Q: A tryptophan sits in a loop beside a helix on the target, a DUF4276 family protein from Betaproteobacteria. What does a minibinder need at this site?

The target is: MRRLLPIVEGHGEIPAVPILIRNILATRGIHDVQPLSAWRHGEYPSVAKKFDSIFLAAIKENAPILWVMDFDSKDHDCPVKEEQNLLARAESLRPGWPIKIAFLVKEYETLFLIDETATRKVFPDIPAKTSFPENPENIRGAKEWLSKARPSSGSAYKETVHQAKITAHLNFELLRARSSDFAHLERAVVELANSAVPL

The starting binder is: MEELTKEELFKLAKDDGVPEELINEFLELYEKVPDTDDKEADYIYLNEKMLAFLILAGDELYMMKVNIKEEKILSIEKYKLKR

In silico complex, binder last:
């Protein structure tokens, strides 16, 4: 059984990203790769300041690395450029180590605004007349949107409870077609599942 | 490049829920590690119960693994980095 190490930003991603990885791999017929327990680095002002130490610690787990991060900062001009910069740092520190970085603009929960069906499965109390945003990637505050979409009798969106539950129902065909960030993340998962760590 | 000052690390880890006694133990270790120009300190949650404090200094990586719930140091390991 081969392993894949997820590194995540928030508490809700700890259970959600391993579910996402397992479900992506299952839909691709890949059954010999399992995610490790996700590592969480918290919400630092800049991941670039902590990347080297965390990456060097992570390679001790002897597994390919998937690093999933939110991207909603003026400090990062372009997600593609920042991804390239971080991958170049990884190559400099340990050449050939299999690692992928996936930015989610603006946050992970944007995927839930895209997949209305999965969201309604976990929050059946969202009124049937509620219109989900046409351009969810332009919404700042997807967590707040989800909370406000529920009646006042419903509890707020809580990432530690709901993020994994909604993730378990995500439609990957829909997300692949509607989110370039998800399509990139999905490709990254598959590529890492086919990667071997250097000797 | 320095990642965080000791004061910044203490504040971030404390606000993130790390017990102060464990942060202080780490800062004692940090003071014993030579002050290279590239010295940096960080932490990473390994799971719900375990955290690793990290010091990168020159060609060495120090890892102090702790159990947050039991407030115990589990290991202190030093790795020589090949470049």
């Amino acid at each position: 059984m081969r392993r894949l190490l997820p590194i995540v930003e928030g508490h809700g991603e700890i259970p959600a990203v391993p579910i996402l990885i397992r479900n992506i791999l299952a839909t691709r017929g890949i059954h010999d790769v399992q995610p490790l327990s996700a590592w969480r680095h918290g919400e630092y002002p800049s991941v670039a300041k902590k990347f080297d130490s965390i990456f060097l610690a992570a390679i001790k787990e002897n597994a390919p690395i998937l690093w999933v991060m939110d991207f909603d900062s003026k400090d990062h001009d372009c997600p593609v450029k920042e991804e390239q910069n971080l991958l170049a740092r990884a190559e400099s520190l340990r050449p050939g180590w299999p690692i992928k970085i996936a930015f989610l603009v603006k946050e992970y929960e944007t995927l839930f605004l895209i997949d209305e069906t999965a969201t309604r499965k976990v929050f059946p109390d969202i009124p049937a007349k509620t219109s989900f945003p046409e351009n969810p990637e332009n919404i700042r505050g997807a967590k707040e949107w989800l909370s406000k979409a529920r009646p006042s009798s419903g509890s707020a969106y809580k990432e530690t409870v709901h993020q994994a539950k909604i993730t378990a129902h995500l439609n990957f065909e829909l997300l692949r077609a509607r989110s370039s960030d998800f399509a990139h993340l999905e490709r990254a998962v598959v590529e890492l599942a086919n990667s071997a760590v250097p000797l | 490049m320095e990642e965080l000052t000791k004061e910044e690390l203490f504040k971030l880890a404390k606000d993130d829920g790390v017990p102060e006694e464990l942060i202080n133990e780490f800062l004692e270790l940090y003071e014993k590690v030579p002050d290279t120009d590239d010295k940096e300190a960080d932490y990473i949650y390994l799971n719900e119960k375990m955290l690793a404090f990290l010091i990168l200094a020159g060609d060495e990586l120090y890892m102090m693994k702790v159990n947050i719930k039991e407030e115990k140091i589990l290991s202190i390991e030093k790795y020589k980095l090949k470049r």

A: Each trial tests swaps on the template, the best binder so far. All structures and outcomes here are computed, not measured.

Q: Binder D16, in helix 1, forms a salt bridge with target R40, while loop residue E48 has no steady contact. Would D16N/E48F make the binder better?

A: Probably not; it looks worse, so the template stays. N16 hardly reaches R40, and F48 finds no lasting partner. Losing the charge pair is a plausible cause, though the swaps aren't separated.

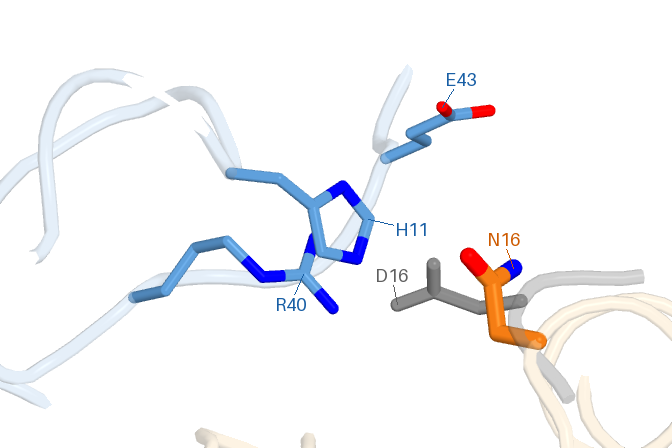
D16N near target H11, R40 and E43, with the old side chain gray, the new one orange and target residues blue. These views use one predicted model apiece and draw its polar contacts as dashes; only those that persist from model to model count as bonds in the text.

Q: Binder L61, on strand 3, rests on target L56 and A57. Is L61F favourable?

A: Yes, it is predicted to be, and it enters the template. F61 keeps both partners and adds target S53, while binder L56 loses target D52 and S53. The broader ring probably covers this helix face better.

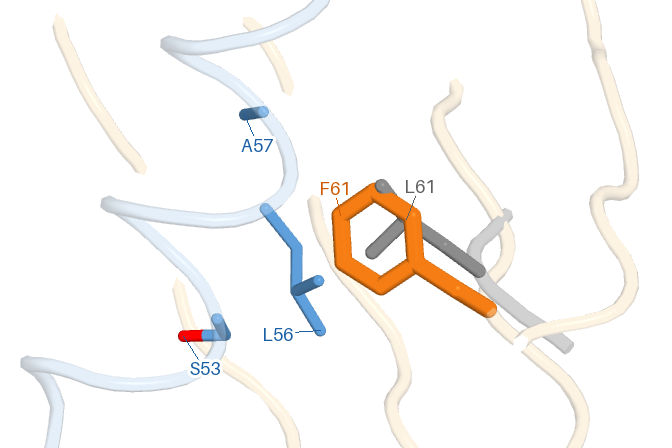
L61F beside target S53, L56 and A57.

Q: On binder strand 1, D42 touches target K50 and hydrogen-bonds to S53, and L46 lies against target W39. Would dropping D42E/L46M mean missing a better binder?

A: No, predicted binding is about the same, so the template stands. E42 touches K50 and I54 without the hydrogen bond, and M46 still meets W39. Both swaps preserve their chemical character, which may explain the tolerance.

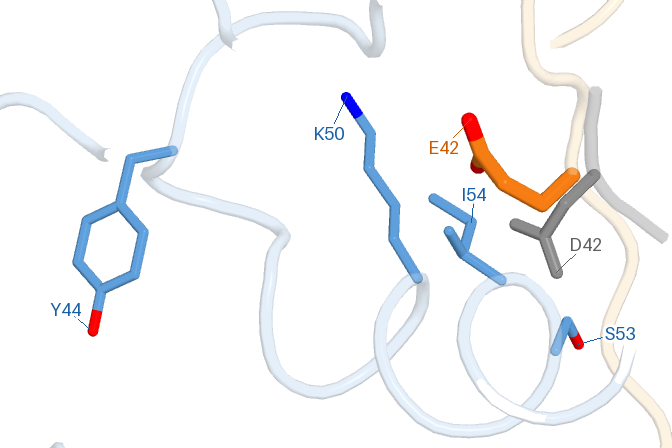
D42E among target Y44, K50, S53 and I54.

Q: Binder M63, on strand 3, touches target A57, and Y79, on strand 4, leans on target K60. Is predicted binding diminished in M63L/Y79D?

A: No, it is level, and neither swap is kept. L63 touches A57 and K60, and binder D79 and E77 both form salt bridges with K60, while binder L12 loses target Y44. Exposed charge pairs may earn little because water competes for them.

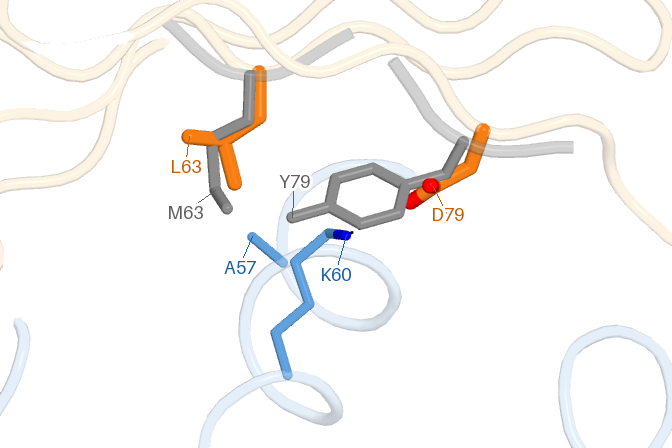
M63L/Y79D beside target A57 and K60.

Q: Binder Y45, on strand 1, packs against target R40, and their backbones share a hydrogen bond. True or false: Y45P would boost predicted affinity.

A: False; it falls sharply, and the swap is discarded. The complex can't be modelled with confidence. Proline lacks a backbone NH and distorts strands, so it probably disrupts the pairing with R40.

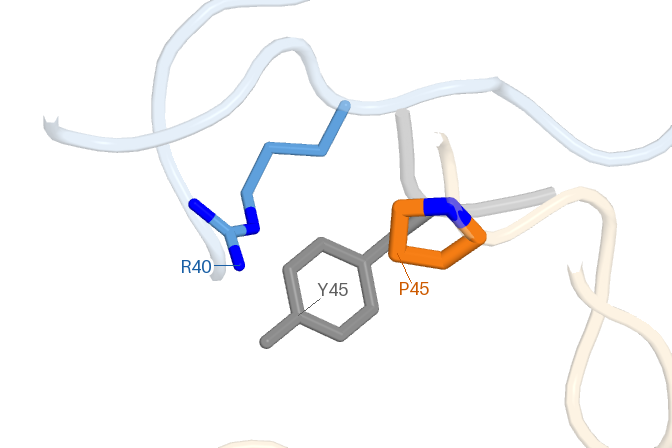
Y45P next to target R40.

Q: Binder L9, in helix 1, has no lasting contact with the target. Would L9F make the binder better?

A: Probably, yes, and it joins the template. F9 makes no steady contact either, though a backbone hydrogen bond appears between binder E2 and target K49. The ring might adjust the binder's own packing, but its contacts don't explain the gain.

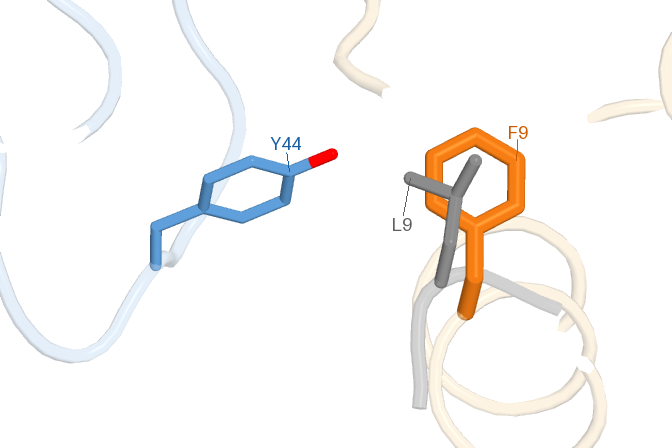
L9F shown with target Y44.

Q: Binder I44, on strand 1, nestles among target W39, R40, H41 and I54, while F61 covers target S53, L56 and A57. Is I44R/F61Y favourable?

A: No, the prediction is far worse, and the template stays. No reliable arrangement of the complex emerges. Arginine would push a charge into a largely nonpolar cluster beside R40, a likely problem, but F61Y may share the blame.

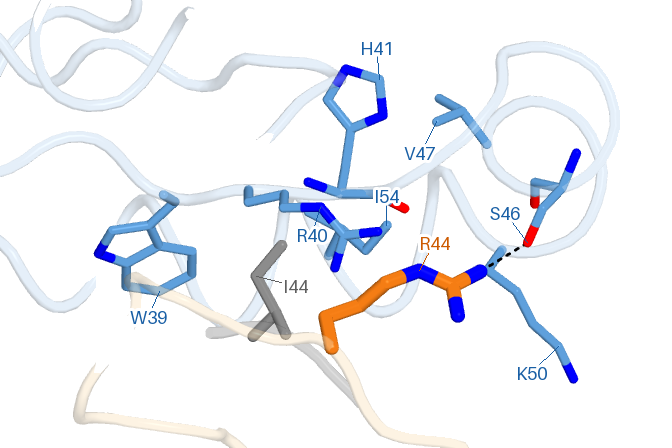
I44R amid target W39, R40, H41, S46, V47, K50 and I54.

Q: Binder L81, in the tail loop, touches target L56. Would skipping L81Q mean missing a better binder?

A: No, predicted binding barely moves, so it is left out. Q81 still touches L56 and hydrogen-bonds to the backbone of target L93, and binder R83 forms a salt bridge with target D52. These additions are probably too peripheral to matter.

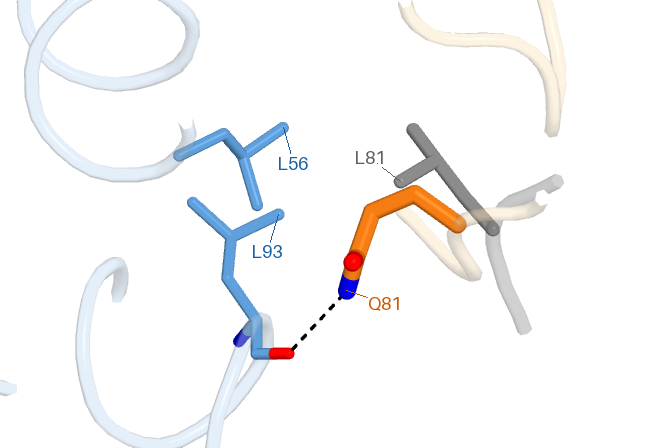
L81Q near target L56 and L93.

Q: Binder Y43, on strand 1, lies against target G42 and Y44, and F61 against target S53, L56 and A57. Is predicted binding diminished in Y43F/F61Y?

A: Yes, and both are set aside. F43 keeps its partners and gains a backbone hydrogen bond to Y44, though binder L12 loses Y44. Y61 keeps its packing and hydrogen-bonds to the backbones of S53 and A57. Both trials containing F61Y decline, hinting that a hydroxyl suits this patch poorly, but neither isolates it.

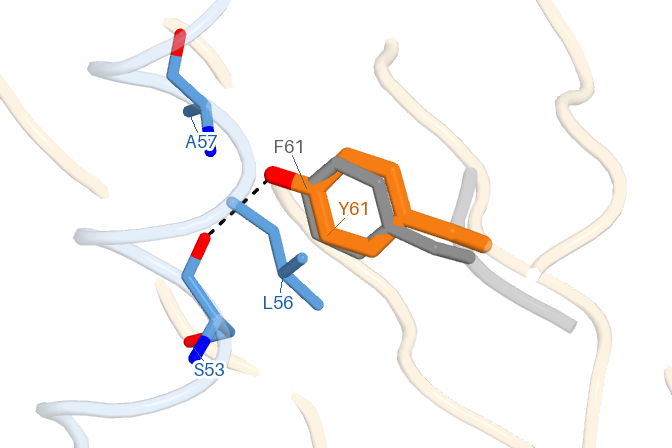
F61Y against target S53, L56 and A57.

Q: Binder E40, on strand 1, only grazes target K49, K50 and S53. True or false: E40D would boost predicted affinity.

A: False; it stays level, and E40 remains. The shorter D40 just brushes K49. There was probably little interaction to lose.

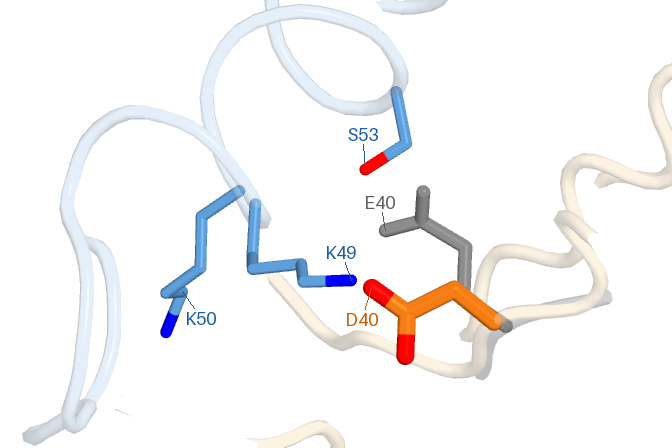
E40D near target K49, K50 and S53.

Q: Binder D42 touches target Y44 and K50 and hydrogen-bonds to S53, while Y45 pairs with target R40. Would D42N/Y45F make the binder better?

A: Probably, yes; both enter the template. N42 hydrogen-bonds to Y44, S53 and the K50 backbone, and also reaches target I54. Binder E40 gains a hydrogen bond to S53, and F45 preserves the backbone pairing and packing with R40. An amide can donate hydrogen bonds as well as accept them, which may suit this spot, though the credit can't be divided between the swaps.

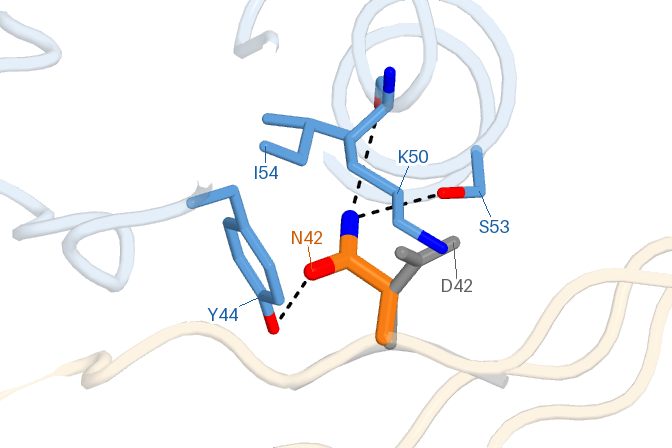
D42N among target Y44, K50, S53 and I54.

Q: Binder M63 still sits against target A57. Is M63Q favourable?

A: It is predicted to be neutral, and isn't kept. Q63 only skims A57 and target K60, suggesting that methionine's contact contributes little.

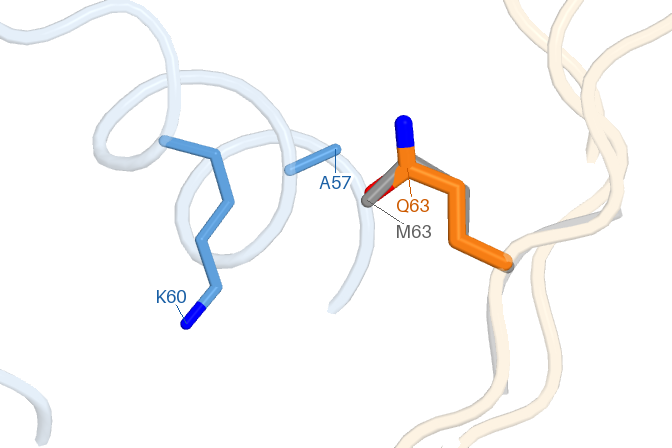
M63Q near target A57 and K60.

Q: Binder L12, in helix 1, touches target Y44. Binder Y43 lies on target G42 and Y44, with a backbone hydrogen bond to the latter. Would dropping L12N/Y43S mean missing a better binder?

A: No, predicted binding is about the same, so the template holds. N12 still touches Y44, S43 merely grazes target I54, and binder E2 loses its bond to target K49. The contacts don't explain why losing the ring costs so little.

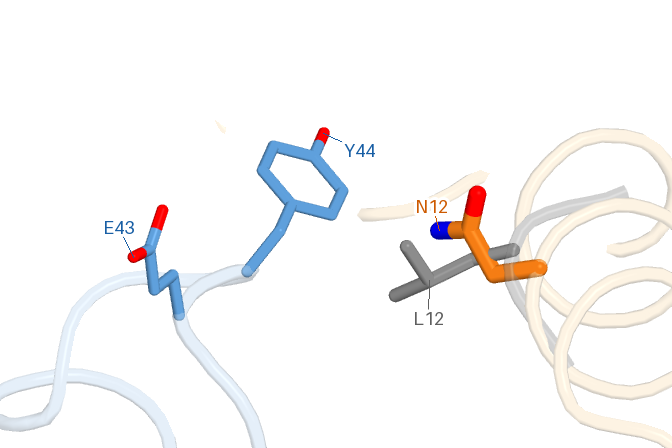
L12N beside target E43 and Y44.

Q: Binder L46 rests on target W39. Is predicted binding diminished by L46M alone?

A: No, it is essentially unchanged, and leucine stays. M46 also lies on W39, so either nonpolar side chain seems to serve the tryptophan.

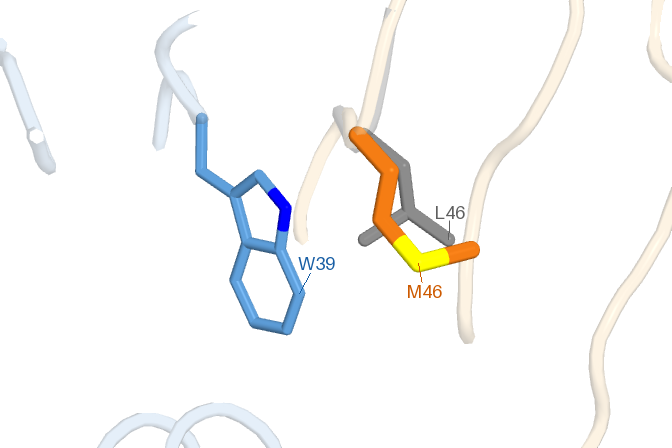
L46M against target W39.

Q: Binder Y79 leans on target K60, and L81 on target L56. True or false: Y79K/L81A would boost predicted affinity.

A: False; it stays level, and neither is adopted. Both new residues make only glancing contact. Binder M63 and E77 engage K60, perhaps compensating, while binder R83 nears the like charge of target R94.

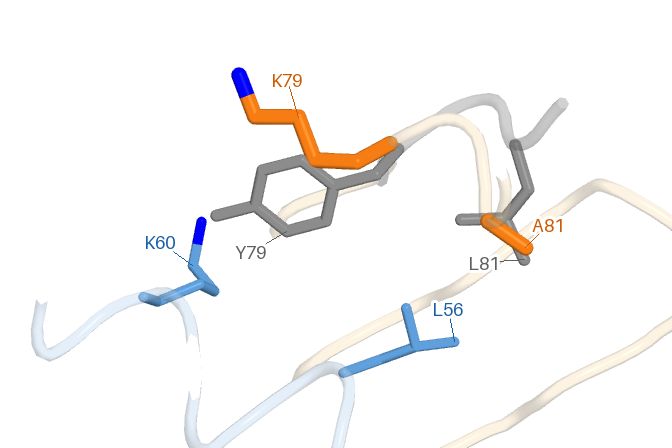
Y79K/L81A near target L56 and K60.

Q: Which design comes out best?

A: The one carrying L9F/D42N/Y45F/L61F, predicted to be far better than the start, with a confidently modelled interface.

Its sequence is: MEELTKEEFFKLAKDDGVPEELINEFLELYEKVPDTDDKEANYIFLNEKMLAFLILAGDEFYMMKVNIKEEKILSIEKYKLKR

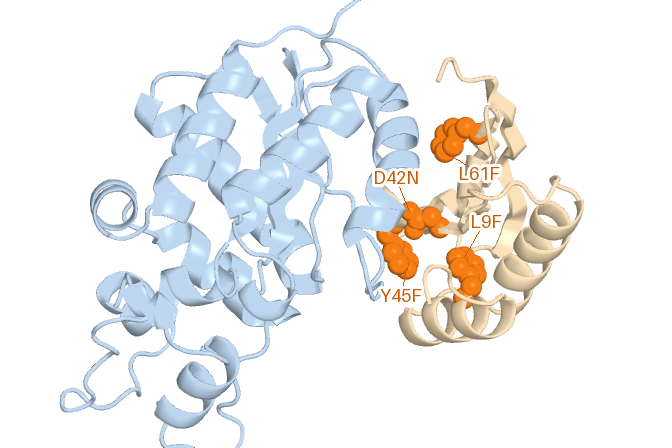
The final complex, with the target pale blue, the binder pale orange and side chains that differ from the start as orange spheres.

Q: What does this target want from a binder?

A: The predictions favour an intact strand along the target's W39 loop. That means nonpolar I44 among target W39, R40, H41 and I54, a backbone at binder position 45 free to pair with R40, and leucine or methionine at 46. Asparagine at 42, tested alongside F45, links target Y44, K50 and S53.

They also favour phenylalanine at 61 over the target helix, supported by binder L54, and phenylalanine at 9, for unclear reasons. The acid at 16 facing target R40 looks worth keeping. Binder positions 12, 40, 43, 63, 79 and 81 tolerate the swaps tried, and extra salt bridges at the rim bring no predicted gain. Avoid proline at 45 and, on the evidence of paired swaps, arginine at 44 and tyrosine at 61.